Student: I'd like to start from a tyrosine: it sits in a helix of the target, with lysines close by in the sequence, so it offers an aromatic face in positively charged surroundings. The target is an AlpA family transcriptional regulator from Zoogloeaceae, possibly just one domain of it, and the binder is a nanobody.
Target sequence: MAGNAEIACPPPQHPHQTPRPERFIRVGEVSSMVGLGKTTIYKYVSTNAFPAPVAIGGNRVAWLESEVLNWMRERVAARQS
Starting binder: QVQLVESGGGLVQPGGRLRLSCAASGFTSSILLMQWYRQSPGTERELVAAIIIADGDTDYGDSVKGRFTISRDNAKTTVYLEMNSLKPEDTATYYCSALLRGAEYWGRGTQVTVSS

Here is the predicted structure of the unmutated complex.
Amino acid sequence: MAGNAEIACPPPQHPHQTPRPERFIRVGEVSSMVGLGKTTIYKYVSTNAFPAPVAIGGNRVAWLESEVLNWMRERVAARQS
Amino acid sequence: QVQLVESGGGLVQPGGRLRLSCAASGFTSSILLMQWYRQSPGTERELVAAIIIADGDTDYGDSVKGRFTISRDNAKTTVYLEMNSLKPEDTATYYCSALLRGAEYWGRGTQVTVSS
């Protein structure tokens, strides 16, 4: 007589789902990831249609990769079918 | 109160050079990007060059790559367009724009005419 108790498997408790470290990425890599030109990215930032970059020193700016990925997921979720 | 003022346009022979300036004043928040656009009569505006003010990264329209250079001054309130090897097809009104978070501003334009 086998025990058939269903074990409540803990859900994956990793909101990031992988041990991938966070990355700051420059506008060139952002452009490659999202398929938009650099100037279009900044135009979207200026209209609040894209995540704003953060200062990383020496007057340089970068984006947090996870925020760019989230923006991409939100665009997919908002498409009309 | 916010102003973008272009200068440096004029008449030049093919193969010549010009330097355009765009001075920004009256801005109370940081400018993210400054751009040069151009427009000839009967055509749509065309992106010429862009510079990210904070770090100096640049982008160019295909028709001007290798001939034009965008740059900024140390105070980051003026951008320049160095135009070399000018051709008759570069004849246009050149406009400066400044992009901020939530806003875009344009200058009145400066005329560049390349003609023999």
Which tyrosine do I mean, and what surrounds it?

Tutor: You mean Y42 of the target. K38, T39 and K43 share its helical region, V45, S46 and T47 follow, and the loop residues N48, A52, P53 and N59 lie around them with R60 and V61. So a binder meets greasy patches, polar groups and positive charge close together. Binder residues are numbered sequentially along the chain shown. Every verdict on binding here, like every structure, comes out of a computed prediction of the interface, and nothing has been measured. The starting binder is our first reference, and the model can't place it on the target with any confidence, so its contacts can't be trusted.

Student: Round 1 makes two mutations in CDR3, L99->M and L100->I. With no reliable contacts for either leucine, what should I expect?

Tutor: Predicted affinity is about the same, so the reference stays. The new side chains have no dependable contacts either. Both mutations swap one greasy residue for another of similar size, which may be why little changes.

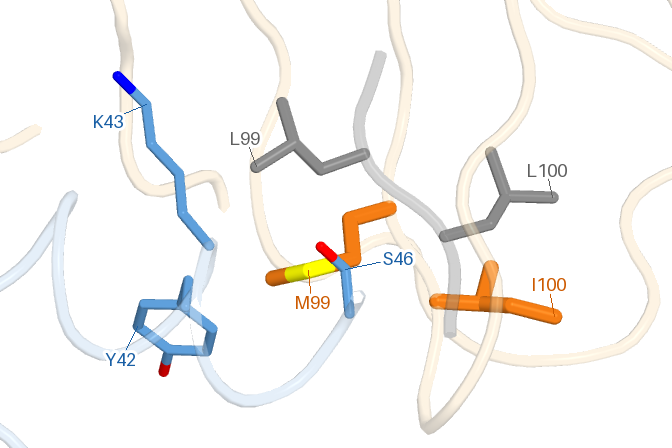
Gray L99 and L100 with their orange replacements from L99->M and L100->I, near the target's Y42, K43 and S46 in blue. The close-ups each come from a single predicted structure, whose polar contacts are dashed; the text goes by what most predictions agree on, which may be fewer bonds.

Student: Round 2 is a single mutation in CDR1, L33->E. The leucine's partners are unknown. Does a negative charge there suit a target with so many lysines?

Tutor: It ranks worse, and the reference is unchanged. The placement remains unreliable, so no contact explains the drop. A fair inference is that position 33 prefers a greasy side chain to a charged one, even with lysines on the target.

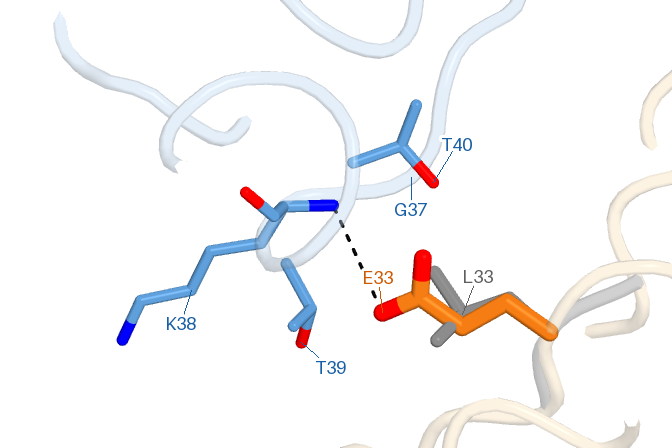
L33->E, with the old binder laid onto the new pose, near target residues G37, K38, T39 and T40.

Student: Round 3 changes two CDR2 aspartates, D55->R and D57->N. Neither has a contact we can rely on. What happens when negative charge is removed and a positive one added?

Tutor: The pair is predicted to be harmful, so both aspartates stay. There's still no trustworthy pose. Putting positive charge opposite a lysine-bearing surface is a plausible cost, but the two mutations came together and can't be separated.

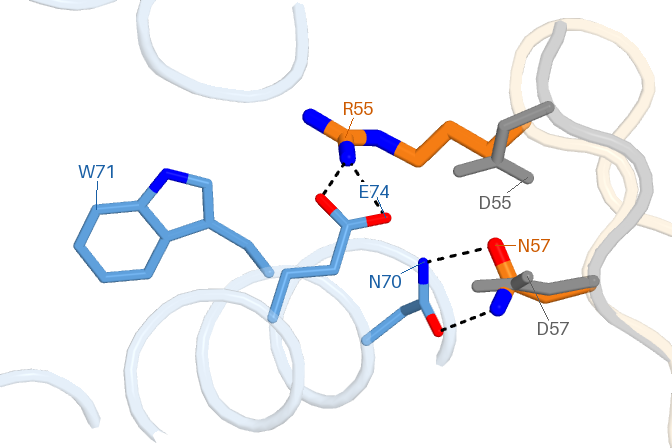
D55->R and D57->N, with the old binder laid onto the new pose, near target residues N70, W71 and E74.

Student: Round 4 pairs L32->Q in CDR1 with T58->D in CDR2. Again, the old contacts are unknown. Can polar groups do the job here?

Tutor: Predicted affinity is lower, and neither mutation is kept. The contacts stay unresolved. Losing a greasy side chain at 32 may hurt, but T58->D could equally be responsible.

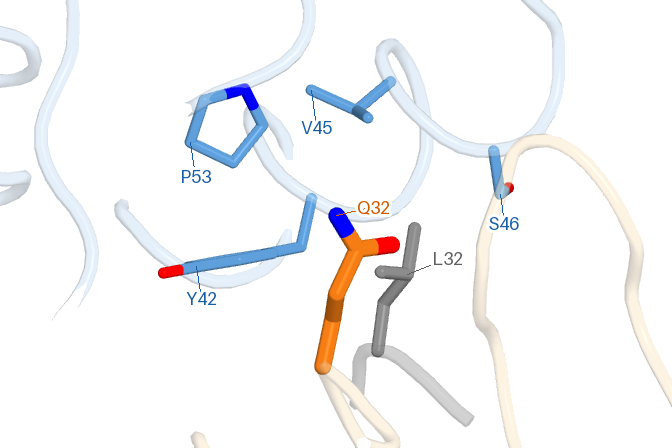
L32->Q beside target residues Y42, V45, S46 and P53.

Student: Round 5 combines D55->T in CDR2 with G102->I in CDR3. One gives up a charge and the other adds bulk where there was no side chain. Neither old residue has a dependable partner. How does it rank?

Tutor: Worse than the reference, which carries on unchanged. The model offers no firm contacts to explain it. Lost charge at 55 and added bulk at 102 are both reasonable suspects, and this round can't choose between them.

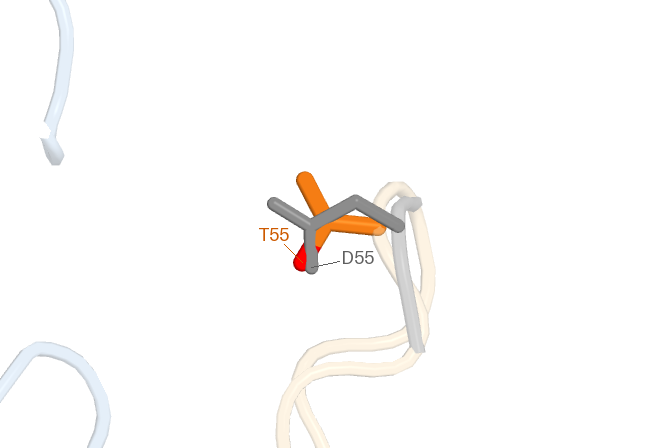
D55->T, with the old binder laid onto the new pose and no target residue close enough to be drawn.

Student: Round 6 trims two side chains, I52->V in CDR2 and A103->G in CDR3. Their contacts are unsettled too. Does the loss of size matter?

Tutor: Not noticeably: the pair is predicted to be harmless, and the reference stays. No reliable contacts appear. Both changes are small, and valine keeps position 52 greasy, which fits the flat result.

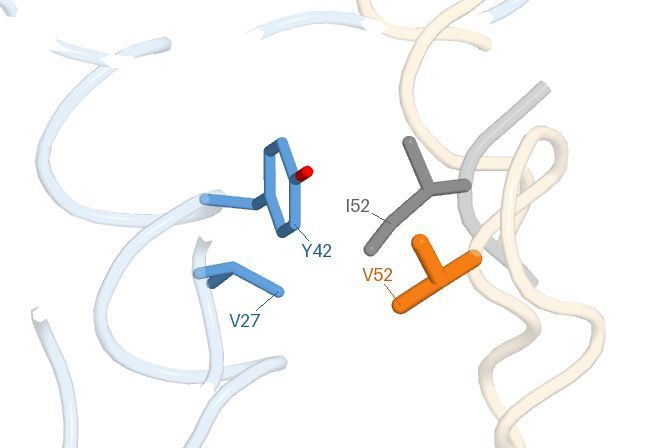
I52->V near target residues V27 and Y42.

Student: Round 7 returns to 102 with one mutation, G102->D. The glycine has no trusted contact. Would an acid find a partner there?

Tutor: None that the model can show with confidence, and the rank is about the same. The reference keeps its glycine. Position 102 seems to tolerate this acidic side chain without gaining from it.

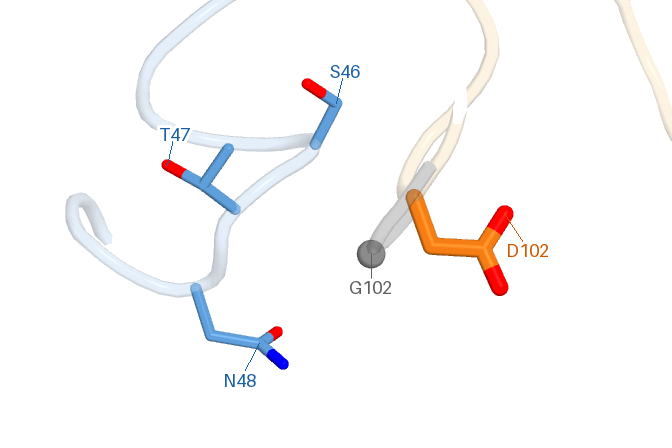
G102->D near target residues S46, T47 and N48.

Student: Round 8 is L32->M alone, again without a known partner for the leucine. Does a more flexible greasy side chain change anything?

Tutor: Predicted affinity barely moves, so L32 remains. The pose is still unsettled. Methionine keeps the position nonpolar at a similar size, which probably accounts for the tie.

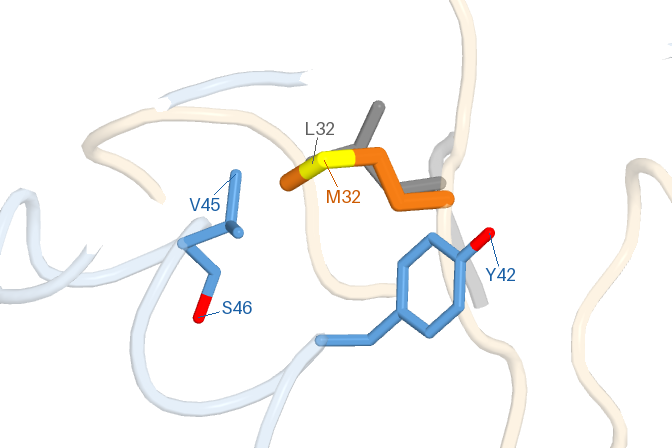
L32->M near target residues Y42, V45 and S46.

Student: Round 9 joins A54->P in CDR2 to G102->A in CDR3. Both old residues are small, with no dependable contacts. Could stiffening one loop and slightly filling another help?

Tutor: The prediction shows no real difference, and neither mutation goes forward. With contacts still unresolved, all we can say is that the pair is tolerated.

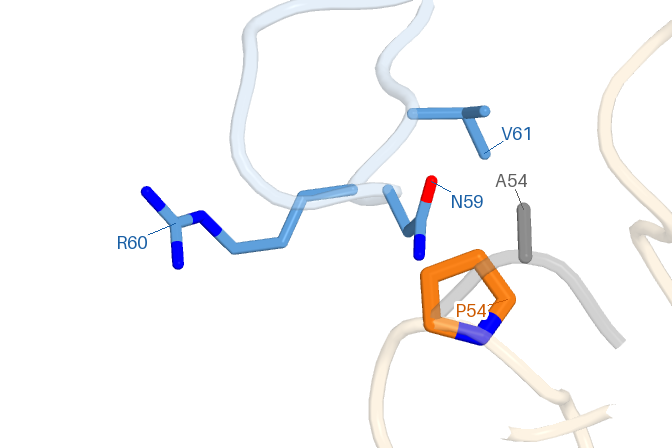
A54->P near target residues N59, R60 and V61.

Student: Round 10 tries I52->F with D59->A, both in CDR2. So 52 gains an aromatic ring while 59 loses its charge. The old contacts are unknown. What is the verdict?

Tutor: It ranks worse, and the reference is unchanged. The extra size at 52 or the missing acid at 59 might be to blame, but without a trustworthy pose or separate tests, neither can be singled out.

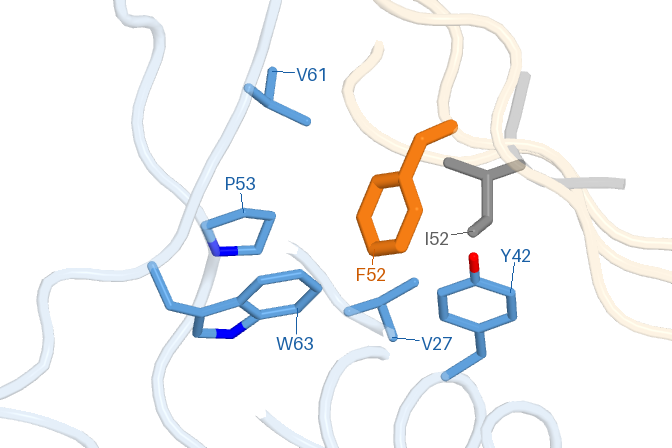
I52->F near target residues V27, Y42, P53, V61 and W63.

Student: Round 11 goes back to 55 with a gentle single mutation, D55->E. The aspartate has no reliable contact in the reference. Does one extra carbon matter when the charge is the same?

Tutor: It's predicted to be helpful, so D55->E is carried forward into a new reference. E55 now lies against the target's V27, in a pose the model can finally describe. The likely gain is reach without loss of negative charge, though that one contact hardly explains the whole improvement.

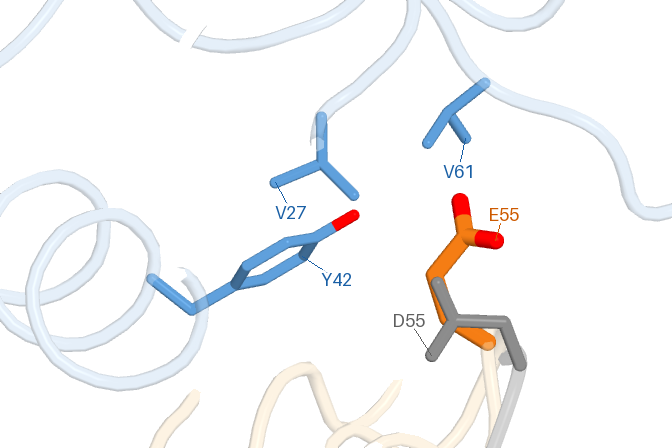
D55->E, with the old binder laid onto the new pose, near target residues V27, Y42 and V61.

Student: Round 12 builds on that with R101->V in CDR3. The arginine rests against the target's A52. Should we trade a long charged side chain for a short greasy one?

Tutor: Predicted affinity is far higher, and V101 joins E55 in the reference. The valine nestles against V45 as well as A52. Nearby, the backbones of G102 and A103 form H-bonds with V45 and S46, and A54 meets N59. There are losses too: L32 leaves V45 and S46, and A50 leaves T39. The likely reason is that a compact nonpolar side chain suits V45 and A52 better than a positive charge does.

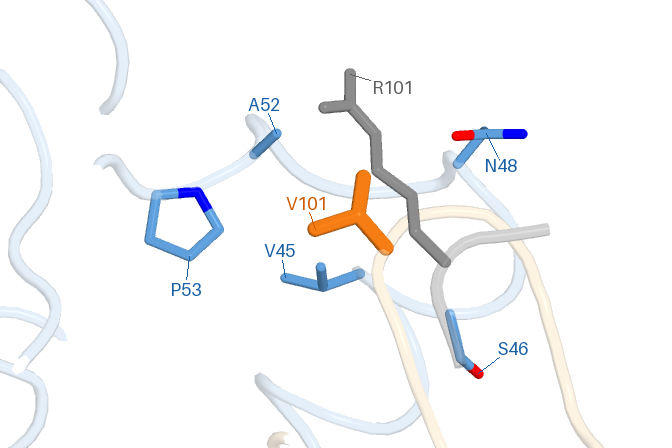
R101->V near target residues V45, S46, N48, A52 and P53.

Student: Round 13 puts an aromatic ring in CDR1 with L32->Y and adds A103->V in CDR3. L32 sits against Y42, while A103 has a backbone H-bond with S46. Does tyrosine beside tyrosine pay off?

Tutor: The pair ranks worse, so L32 and A103 stay. Yet Y32 touches Y42, P53 and V61, and V103 keeps the backbone bond. A54 does lose N59, but the contacts don't really account for the result. More touching isn't always a better prediction, and we can't say which mutation costs more.

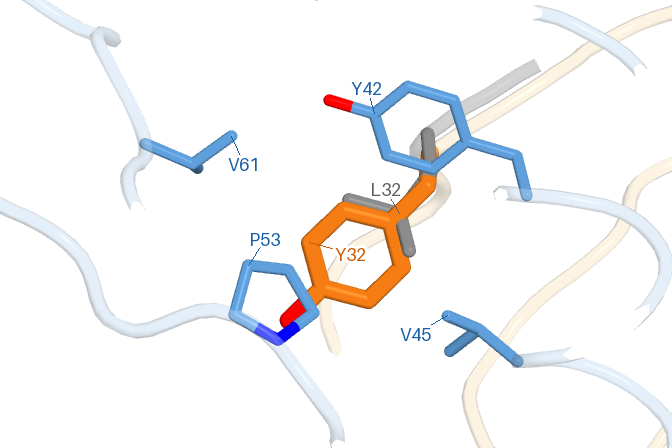
L32->Y near target residues Y42, V45, P53 and V61.

Student: Round 14 pairs A54->E in CDR2 with L99->S in CDR3. A54 lies against N59, and L99 against K43 and S46. One side chain grows and gains charge, while the other shrinks. What is the outcome?

Tutor: This one ranks better, and both mutations enter the reference. E54 covers N59 and R60, while S99 makes only light contact with Y42, K43 and S46. Elsewhere, L33 reaches K43, Y37 forms an H-bond to K43, and A50 regains T39, although G102 loses a backbone H-bond with S46. A negative side chain beside R60 is a sensible pairing, but the credit belongs to the two mutations jointly.

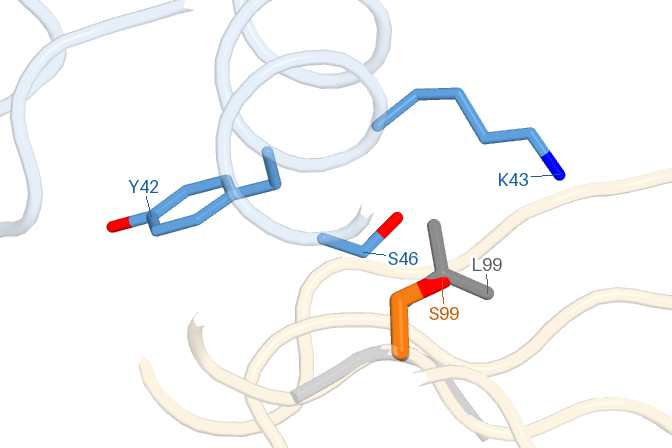
L99->S near target residues Y42, K43 and S46.

Student: Round 15 continues with S30->L in CDR1 and S99->G in CDR3. S30 has no lasting contact with the target, and S99 only grazes Y42, K43 and S46. Is it wise to add grease at one end and remove a side chain at the other?

Tutor: According to the prediction, yes: affinity is higher, and L30 and G99 are both carried forward. L30 now rests on N59, while G99 keeps just a faint touch on S46. The larger side chain probably gives position 30 something to reach with, but the share owed to each mutation is unknown.

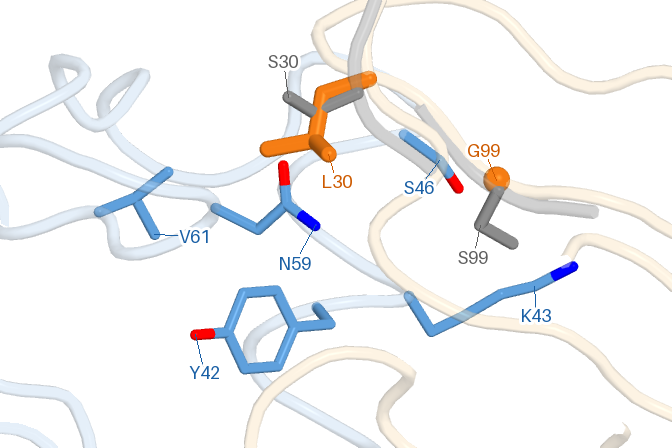
S30->L and S99->G near target residues Y42, K43, S46, N59 and V61.

Student: Round 16 tests I52->L and E54->Q, both in CDR2. I52 lies against K38, T39 and Y42, and E54 against N59 and R60. If the acid at 54 matters, shouldn't this show it?

Tutor: It doesn't: the rank is about the same, and the reference keeps I52 and E54. L52 holds all three of its neighbours, as a greasy side chain of equal size might. Q54 leaves R60 and only skims N59, while E55 picks up Y42. So the charge at 54 isn't clearly essential, although a gain elsewhere could be hiding a small loss.

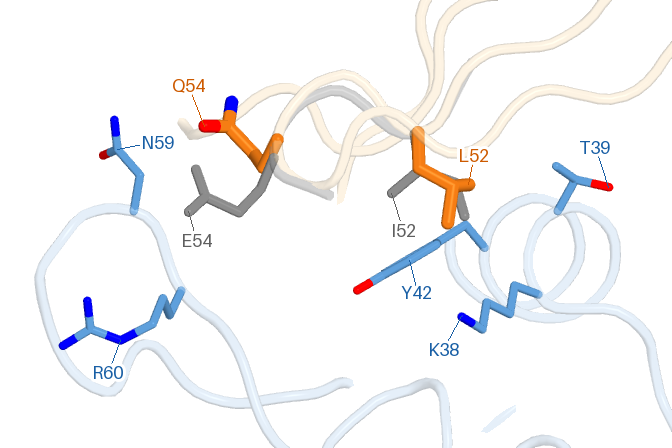
I52->L and E54->Q near target residues K38, T39, Y42, N59 and R60.

Student: Round 17 takes D59->N in CDR2 and G102->Q in CDR3. D59 packs against T39 and H-bonds to it, and G102 has a backbone H-bond with V45. Can glutamine add something without breaking that?

Tutor: It does add contacts, but the pair is predicted to be merely neutral, so neither is adopted. Q102 keeps the backbone bond and gains an H-bond and packing with N48. N59 still packs on T39 but loses its H-bond. Perhaps gain and loss cancel out.

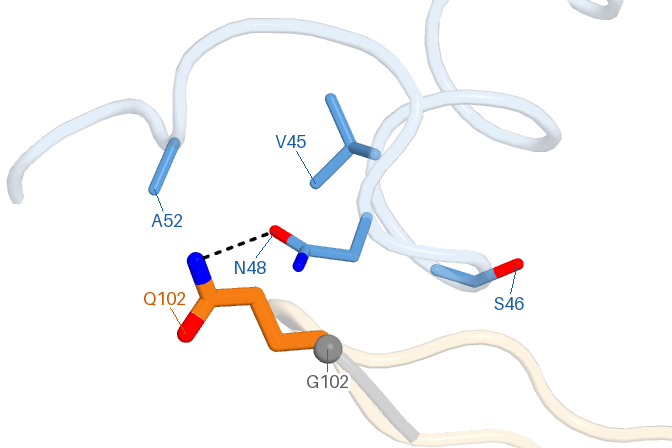
G102->Q near target residues V45, S46, N48 and A52.

Student: Round 18 pairs L33->M in CDR1 with L100->G in CDR3. L33 covers T39, Y42 and K43, and L100 lightly touches V45 and S46. Does either leucine need to be a leucine?

Tutor: Apparently not, since predicted affinity is essentially level, and the reference stays as it is. M33 covers the same three residues, and G100 keeps the same light touches. Methionine is still greasy and similar in size, which fits the tie.

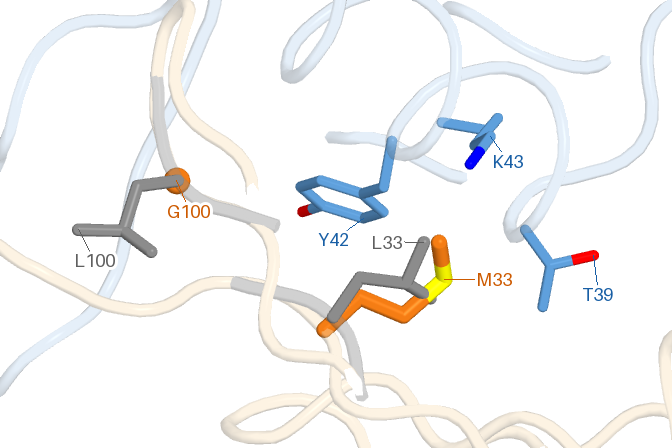
L33->M and L100->G near target residues T39, Y42 and K43.

Student: So where do we end up?

Tutor: With the reference from round 15, which carries S30->L, A54->E, D55->E, L99->G and R101->V. It ranks far better than the start, and the model is now confident of its pose.
Final binder: QVQLVESGGGLVQPGGRLRLSCAASGFTSLILLMQWYRQSPGTERELVAAIIIEEGDTDYGDSVKGRFTISRDNAKTTVYLEMNSLKPEDTATYYCSAGLVGAEYWGRGTQVTVSS

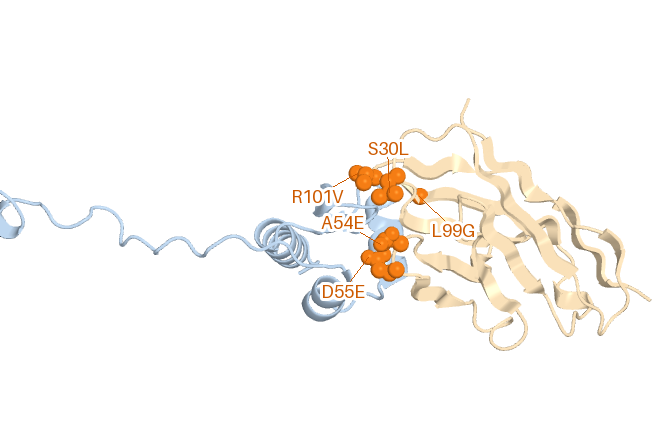
The whole final complex, with the target in pale blue, the binder in pale orange, and the side chains that differ from the start as orange spheres.

Student: What does this target want from a binder, then?

Tutor: The predictions favor three kinds of side chain, each in its place. Greasy ones suit the helix around Y42: L32 meets Y42 and V61, L33 covers T39, Y42 and K43, and I52 spans K38, T39 and Y42. Methionine is tolerated at 32, and also at 33 in a paired test, but glutamate at 33 is disfavored. In CDR3, a small greasy V101 fits V45, A52 and P53, and the arginine it replaced is the clearest thing to avoid.

Student: And the charged residues?

Tutor: Acids suit the positive surroundings. In the final model, D57 forms a salt bridge with K38, and E104 forms one with K43, though E104 was never varied. E55 H-bonds to Y42, and glutamate is favored over aspartate there. D59 H-bonds to T39, but asparagine passes in a pair. E54 lies by N59 and R60, where glutamine also passes in a pair.

Student: What about the small residues in CDR3?

Tutor: The backbones of G102 and A103 hold V45 and S46. Position 102 tolerates several side chains, although isoleucine appeared in a pair that ranked worse. Position 99 seems not to need bulk. Be wary, too, of aromatic rings at 32 and 52 and of positive charge at 55: each appeared only in a losing pair, so the suspicion is reasonable but unproven.